Target, an N-acetyltransferase domain-containing protein: MKIIECKSSELDDVASLFDAYRRFYGQKENLIESTAFISERLNNSDSVIFIAYSGADKPLGFVQLYPSFSSVAMKRMWYLNDLFVNESARKQGVAKSLLQHVKQFAIDTDAFTVKLATAVDNIEAKSLYISEGYTKVTAFDHYTQRVESV

Starting binder, a 125-residue nanobody (VHH): QVQLQESGGGLVQPGGSLRLSCAASGFTVSDDDVGWFRQAPGKEREFVAASYSRFGITNYADSVKGRFTISTDNAKNTVYLQMNSLNSGDTAVYYCAARGRSGYTIARPEGADYWGQGTQVTVSS

In silico complex, binder last:
Amino acid sequence: MKIIECKSSELDDVASLFDAYRRFYGQKENLIESTAFISERLNNSDSVIFIAYSGADKPLGFVQLYPSFSSVAMKRMWYLNDLFVNESARKQGVAKSLLQHVKQFAIDTDAFTVKLATAVDNIEAKSLYISEGYTKVTAFDHYTQRVESV
Amino acid sequence: QVQLQESGGGLVQPGGSLRLSCAASGFTVSDDDVGWFRQAPGKEREFVAASYSRFGITNYADSVKGRFTISTDNAKNTVYLQMNSLNSGDTAVYYCAARGRSGYTIARPEGADYWGQGTQVTVSS
Repeated sequence: MKIIECKSSELDDVASLFDAYRRFYGQKENLIESTAFISERLNNSDSVIFIAYSGADKPLGFVQLYPSFSSVAMKRMWYLNDLFVNESARKQGVAKSLLQHVKQFAIDTDAFTVKLATAVDNIEAKSLYISEGYTKVTAFDHYTQRVESV
Repeated sequence: QVQLQESGGGLVQPGGSLRLSCAASGFTVSDDDVGWFRQAPGKEREFVAASYSRFGITNYADSVKGRFTISTDNAKNTVYLQMNSLNSGDTAVYYCAARGRSGYTIARPEGADYWGQGTQVTVSS
């Protein structure tokens, strides 16, 4: 298994995985829009994407990080927004390997933390994150507002 | 094809300063992760500094923090290493490196797809 950073040459593979990831969360298949979204992230350098390949160069899974900051710590952090493994590649340690790669990347880029959110009923993801050293944060409520231009 | 060429090495007294340059061709330094490594005689190549230009991040080995500064000049497609307060422990061949397609960070030798030929820095009294 080989983990590399997504650049233009990996775009189609990541877009396919990203489209599958969106379908896992109930969205309709739309490879054209998924490709455009990932292409825009790469062109603007507003995320970091790692992709895992098998020894036969088959795409297995991906992770996408958004750059951010902790103002109190006055340090960089990474927000792990997407983690997805193809159904056929599950239970082979792909997600664990991607998380360990993210941890090393965060250390090497002098980041303070890696943060994520997962669905409250996703027991498997919660167990994986805890086993990889993540701690559940309970001290804060999270609020959202949908905004529209006037 | 990617090429990296270091210059600016030489002999310097303890407490002195040097500025190393790494001219890059075949890629744009602002589009890649770039760094500096060094290798003293009989030792393994060790990380010195990295620039993750896309994110505005620099990182340094503990032994050089506060003394060395990595920077880039995009107009000249060049990577620099400003070395201040040099001591005998800084004597080594210094290599410029670029990540390329590696899945590892430029902070590790395995993270560099491309290497320069090296420039000698010697700190002696």

The site combined a helical face of the target (H101, Q104, F105, D108, T109), a largely hydrophobic patch on its strands (V48, R76, W78) and a charged stretch near its N-terminus (E5, K7, E10). Nothing here was made or tested, so all structures and binding effects are predictions. Numbering is sequential along each chain, with no antibody scheme. Substitutions always refer to the binder, and the starting design served as the first lead.

The Y52D+F55G+N59L mutant was predicted to bind the target worse than the current lead. In CDR2, Y52 had rested on the target's D108 and T109, F55 had covered its V48, P67 and W78, and both Y52 and N59 had hydrogen-bonded to the D108 backbone. The mutant had no reliable pose. Removing two rings, placing an acid beside D108 and losing a polar amide could each have hurt.

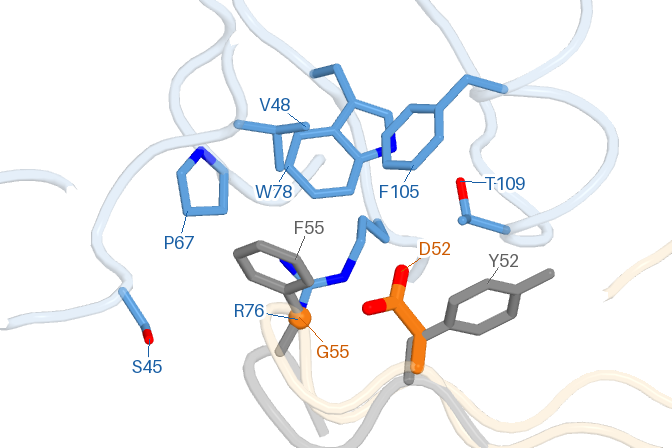
F55G and Y52D laid onto the earlier pose near the target's V48, W78 and T109, with old side chains gray, new ones orange and target residues blue. The close-ups each come from a single predicted structure, whose polar contacts are dashed; a bond that most other predictions lack is treated as absent in the text.

D31L+G103P came out as probably a neutral change in predicted binding, so the lead stayed. Position 31 in CDR1 had no steady contact as either residue. In CDR3, G103 had made a backbone hydrogen bond to the target's H101, whereas proline, which has no backbone NH, packed against the target's I4. A small hydrophobic contact may have made up for the lost bond.

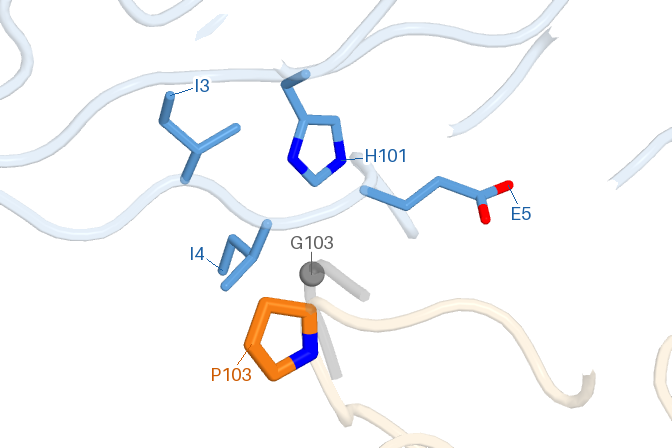
G103P with the target's I3, I4, E5 and H101.

With R108M in the binder, affinity was expected to fall. This CDR3 arginine had lain against the target's Q104, and the methionine version could not be placed with confidence. Methionine keeps a long, flexible chain, so the missing guanidinium was the likely issue: it offers hydrogen bonds and a positive charge suited to a helix that carries the target's D108.

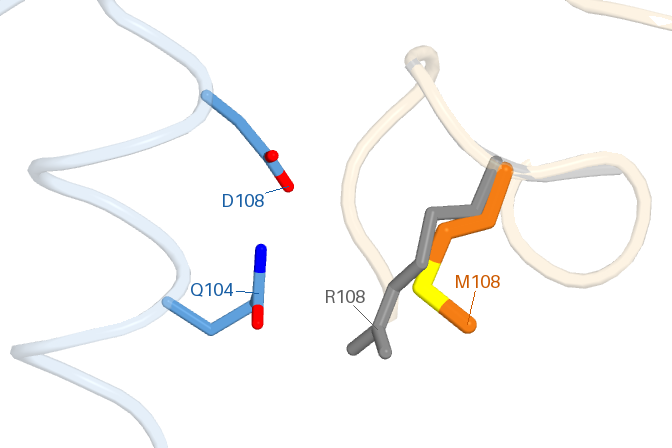
R108M laid onto the earlier pose beside the target's Q104 and D108.

The D31N+G103D+R108Y mutant was modelled as a worse binder than the current lead. It altered the non-contacting D31, the glycine bonded to the target's H101 and the arginine on its Q104, and no dependable pose emerged. Losing that arginine had already been costly alone, and an aspartate at 103 may also have been unwelcome near the target's E5.

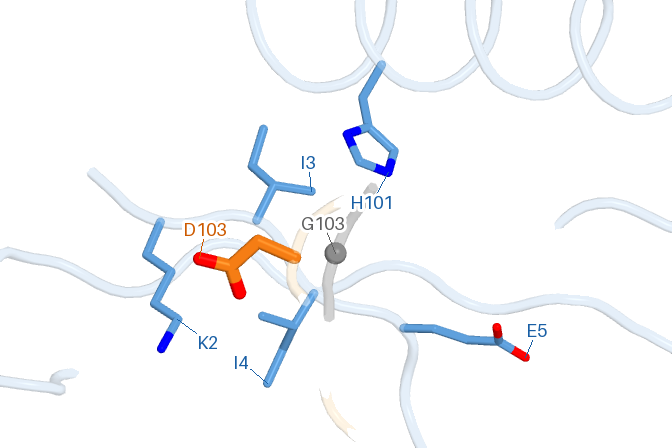
G103D with the target's K2, I3, I4, E5 and H101.

Y52V+F55Y+G103D was probably a step down in predicted binding, and its pose was uncertain. Valine lacked the ring that Y52 had laid on the target's D108 and T109. Tyrosine at 55 added a hydroxyl where phenylalanine had met the nonpolar V48 and W78, and position 103 again gained an acid. Their effects could not be separated.

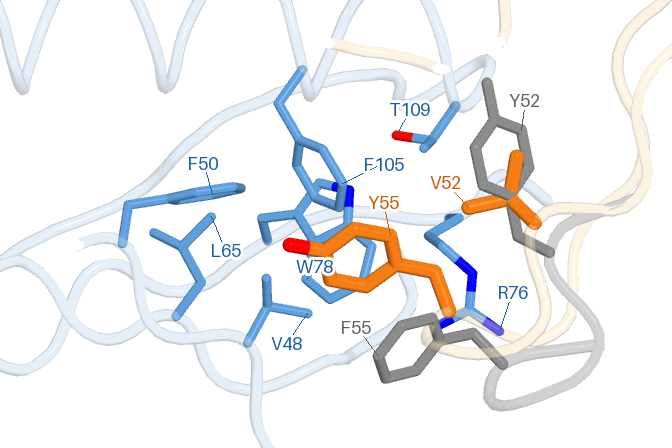
F55Y and Y52V laid onto the earlier pose near the target's V48, W78, F105 and T109.

When the binder carried F55L+A107K, its computed affinity dropped. F55 had occupied the target's V48/W78 patch, and A107 in CDR3 had sat against its D108. Leucine preserved hydrophobic character, and lysine might in principle pair with the aspartate, but a long side chain may not have fitted where a methyl group had. With no trustworthy pose, neither substitution could be singled out.

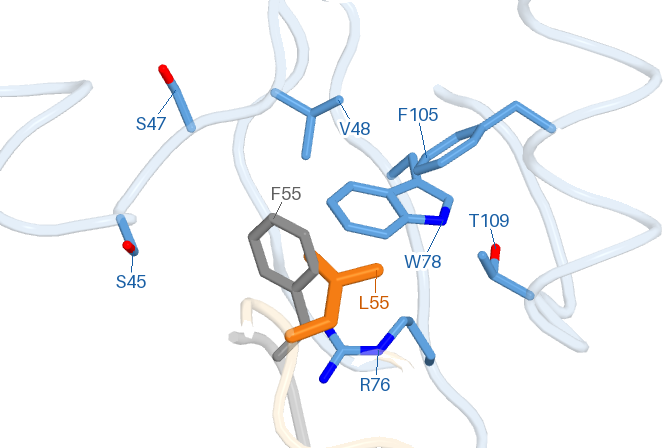
F55L among the target's S47, V48, R76, W78 and F105.

Against this target, Y52K+R54H+G103H was predicted to be weaker than the current lead. R54 in CDR2 had formed a salt bridge with the target's E5 and touched S45, and a shorter, mostly neutral histidine would struggle to replace it. The mutant also gave up the ring at 52 and added bulk near the target's H101. No binding arrangement was convincing.

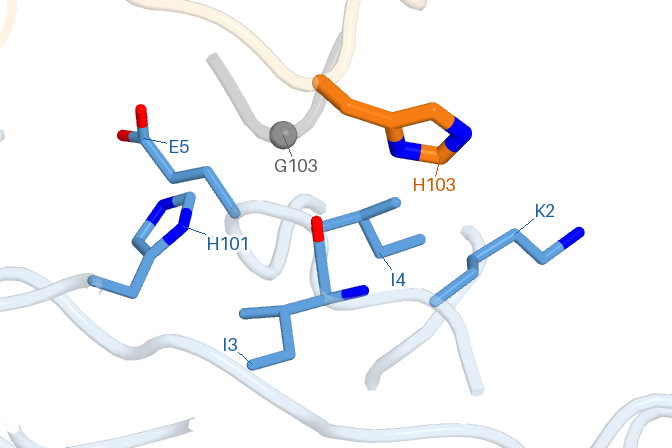
G103H beside the target's I3, I4, E5 and H101.

D33V was probably a loss for predicted binding. D33 in CDR1 had sat close to the target's E5, a like-charge pairing that valine would remove, yet the mutant did not settle into a clear pose. The contacts did not explain this. The aspartate might have helped to organize the binder's own loops.

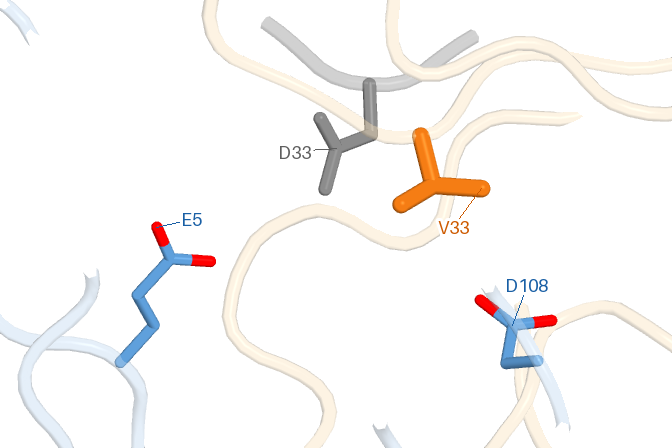
D33V with the target's E5 and D108.

With A107S, the binder's affinity was expected to decline. The alanine had packed against the target's D108, and adding just a hydroxyl left the pose unresolved. Together with the earlier lysine-containing mutant, this suggested a snug spot that preferred a small nonpolar group, even next to an acid.

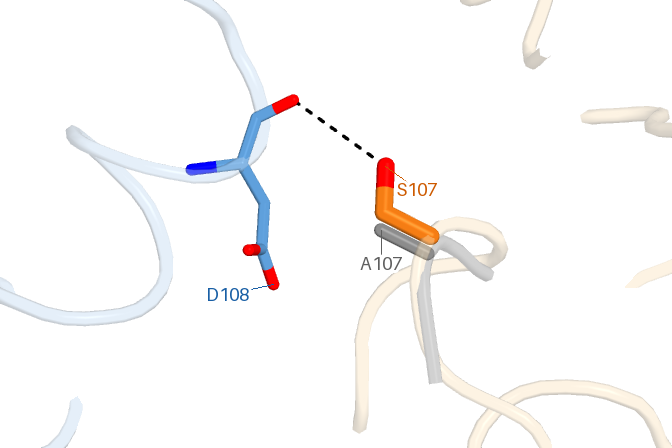
A107S next to the target's D108.

The R101Q+G103S+T105S mutant was predicted to bind about as well as the current lead, and was not kept. R101 lost its salt bridge to the target's E10, with glutamine only grazing K7. S103 retained the backbone bond to the target's H101, added a hydrogen bond to the I3 backbone and packed on I4. S105 still bonded to the target's D108 but lost threonine's contact with F105. Elsewhere, the binder's R54 and R108 stopped packing on S45 and Q104. Gains and losses in CDR3 and beyond seemed to cancel.

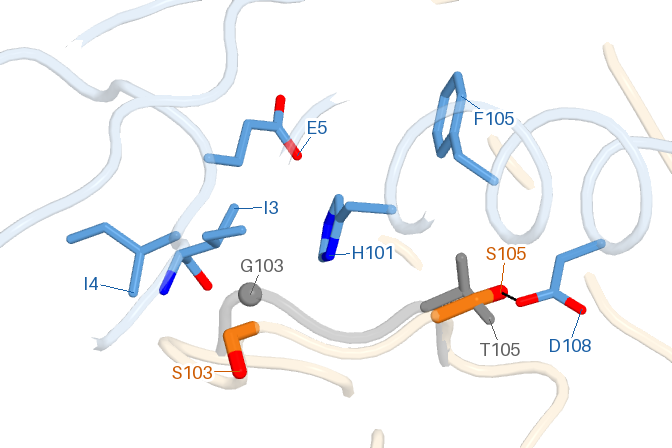
G103S and T105S with the target's I3, I4, H101, F105 and D108.

I57Y+T105H was modelled as probably a worse binder. I57 in CDR2 had nestled among the target's R76, W78 and T109, while T105 had touched its F105 and hydrogen-bonded to D108. Both compact, branched side chains became rings, and no reliable pose was found. Crowding at either place was a plausible cause.

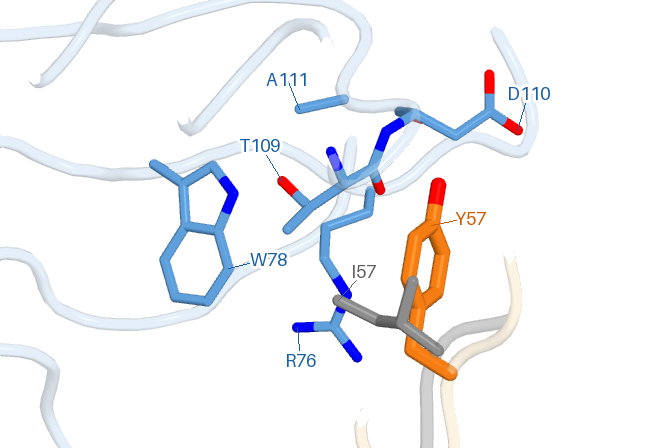
I57Y laid onto the earlier pose near the target's R76, W78 and T109.

Given R54K, the binder was predicted to lose affinity. Arginine had reached the target's E5 and S45, while the lysine mutant could not be confidently positioned. Since the charge was unchanged, the site probably depended on arginine's reach and its broad, flat hydrogen-bonding group.

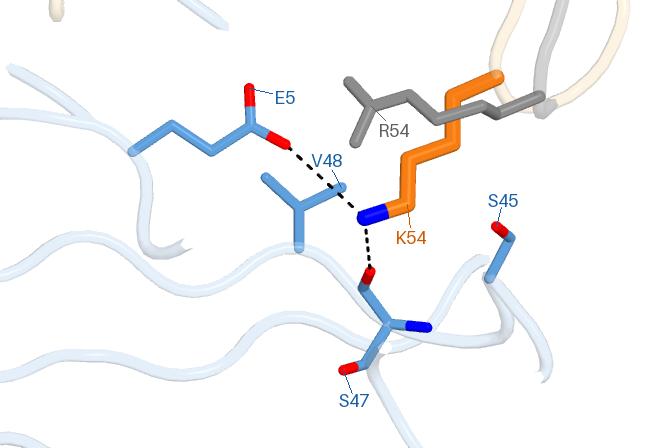
R54K with the target's E5, S45, S47 and V48.

The I57F mutant was a worse binder than the current lead in the prediction, with no well-defined pose. Phenylalanine is hydrophobic like isoleucine, so shape was the more likely problem. As with tyrosine before it, a rigid ring may have been too large for the space among the target's R76, W78 and T109.

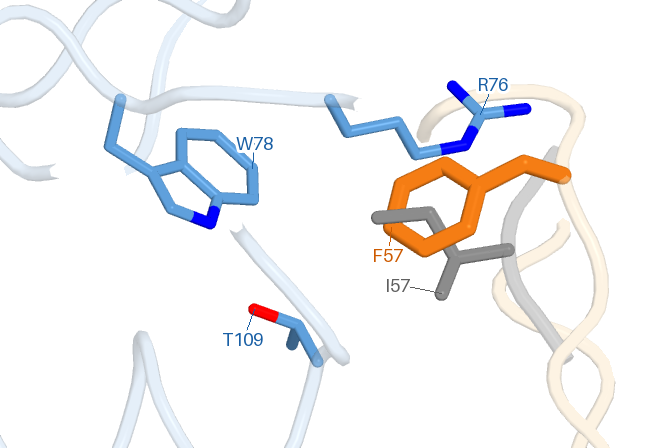
I57F against the target's R76, W78 and T109.

Y52F was probably a gain in predicted binding, and it became the current lead. Phenylalanine kept the packing on the target's D108 and T109 while giving up tyrosine's hydrogen bond to the D108 backbone. That bond may not have repaid the cost of stripping water from the hydroxyl. The ring seemed to be the useful part, consistent with the weaker mutants that included aspartate, valine or lysine here.

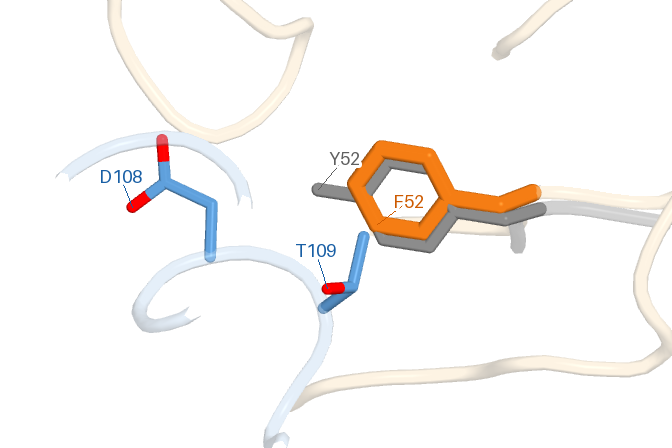
Y52F against the target's D108 and T109.

With F55L+R99H added to that lead, predicted affinity rose sharply, and both substitutions were carried forward. In the lead, F55 had packed on the target's S47, V48 and W78 and made a backbone hydrogen bond to R76. Leucine kept only the V48 and W78 contacts. R99 in CDR3 had formed a salt bridge with the target's E5 but also lain near the positive K7, whereas histidine made no steady contact. Meanwhile, the binder's R54 gained hydrogen bonds to the target's S45 and the S47 backbone and moved clear of K7.

A smaller side chain at 55 may have let R54 settle, and removing R99 may have eased repulsion, but neither substitution was tried alone. F55L had also appeared in a weaker mutant, so that earlier result may have reflected A107K or the different background.

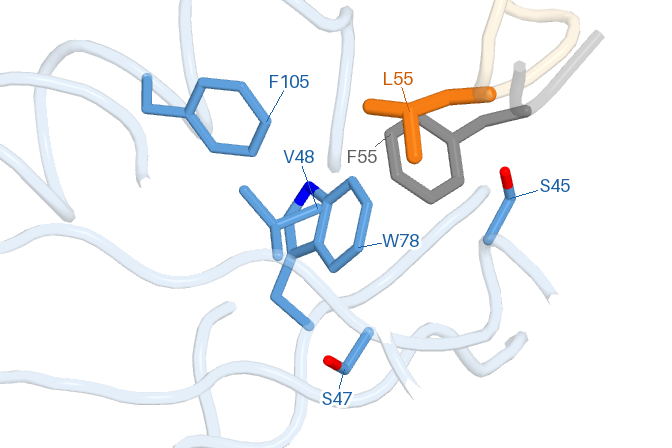
F55L with the target's S45, S47, V48, W78 and F105.

The H99K+Y104T+A112I mutant was predicted to be a better binder than the current lead, and replaced it. None of these CDR3 positions had held a steady contact. K99 and I112 still had none, and T104 only brushed the target's H101, Q104 and D108. Elsewhere, the binder's T105 gained a hydrogen bond to Q104, and its D31 backbone bonded to K7. However, the binder's D32 lost its salt bridge to K7, and R54 left S45 and again approached K7. These exchanges did not clearly explain the gain, which may have come from a change in loop shape.

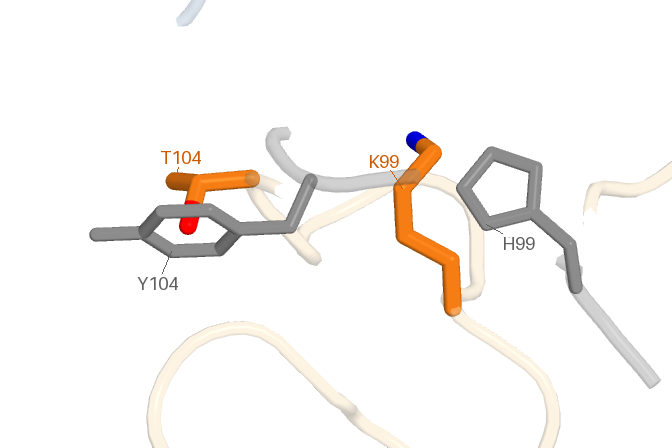
Y104T and H99K, with no target residue close enough to be drawn.

The best design overall carried Y52F+F55L+R99K+Y104T+A112I, had a confidently modelled interface and was predicted to bind far better than the start: QVQLQESGGGLVQPGGSLRLSCAASGFTVSDDDVGWFRQAPGKEREFVAASFSRLGITNYADSVKGRFTISTDNAKNTVYLQMNSLNSGDTAVYYCAAKGRSGTTIARPEGIDYWGQGTQVTVSS

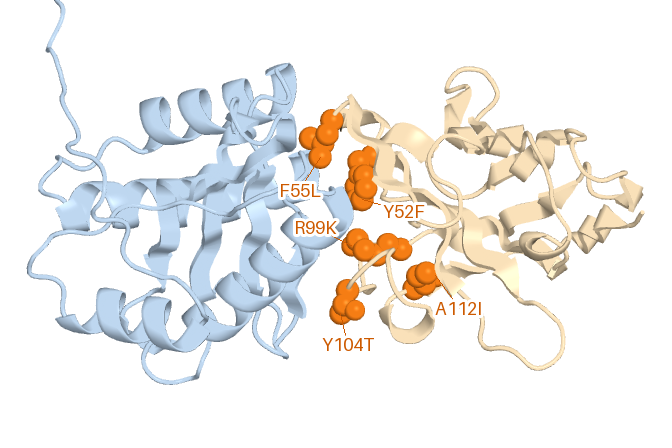
The final complex, with the target pale blue, the binder pale orange and side chains that differ from the start as orange spheres.

For this target, the predictions favored a hydrophobic CDR2 core of well-matched shapes: phenylalanine at 52 on the target's D108 and T109, leucine at 55 (in the combination that was kept) on V48, W78 and F105, and isoleucine at 57 among R76, W78 and T109. Around it, they favored arginine at 54 for the target's E5 and at 108 for its Q104. The binder's N59 and a small hydroxyl side chain at 105 supplied hydrogen bonds to the target's D108. R101 paired with the target's E10, although that bridge could be traded for other contacts, and position 99 did not need a salt bridge.

The predictions argued against rings at 57, lysine at 54, methionine at 108, and replacing A107 with serine or D33 with valine. Non-aromatic residues at 52, and aspartate or histidine at 103, appeared only in weaker combinations and so deserve caution, while proline or serine at 103 seemed tolerated.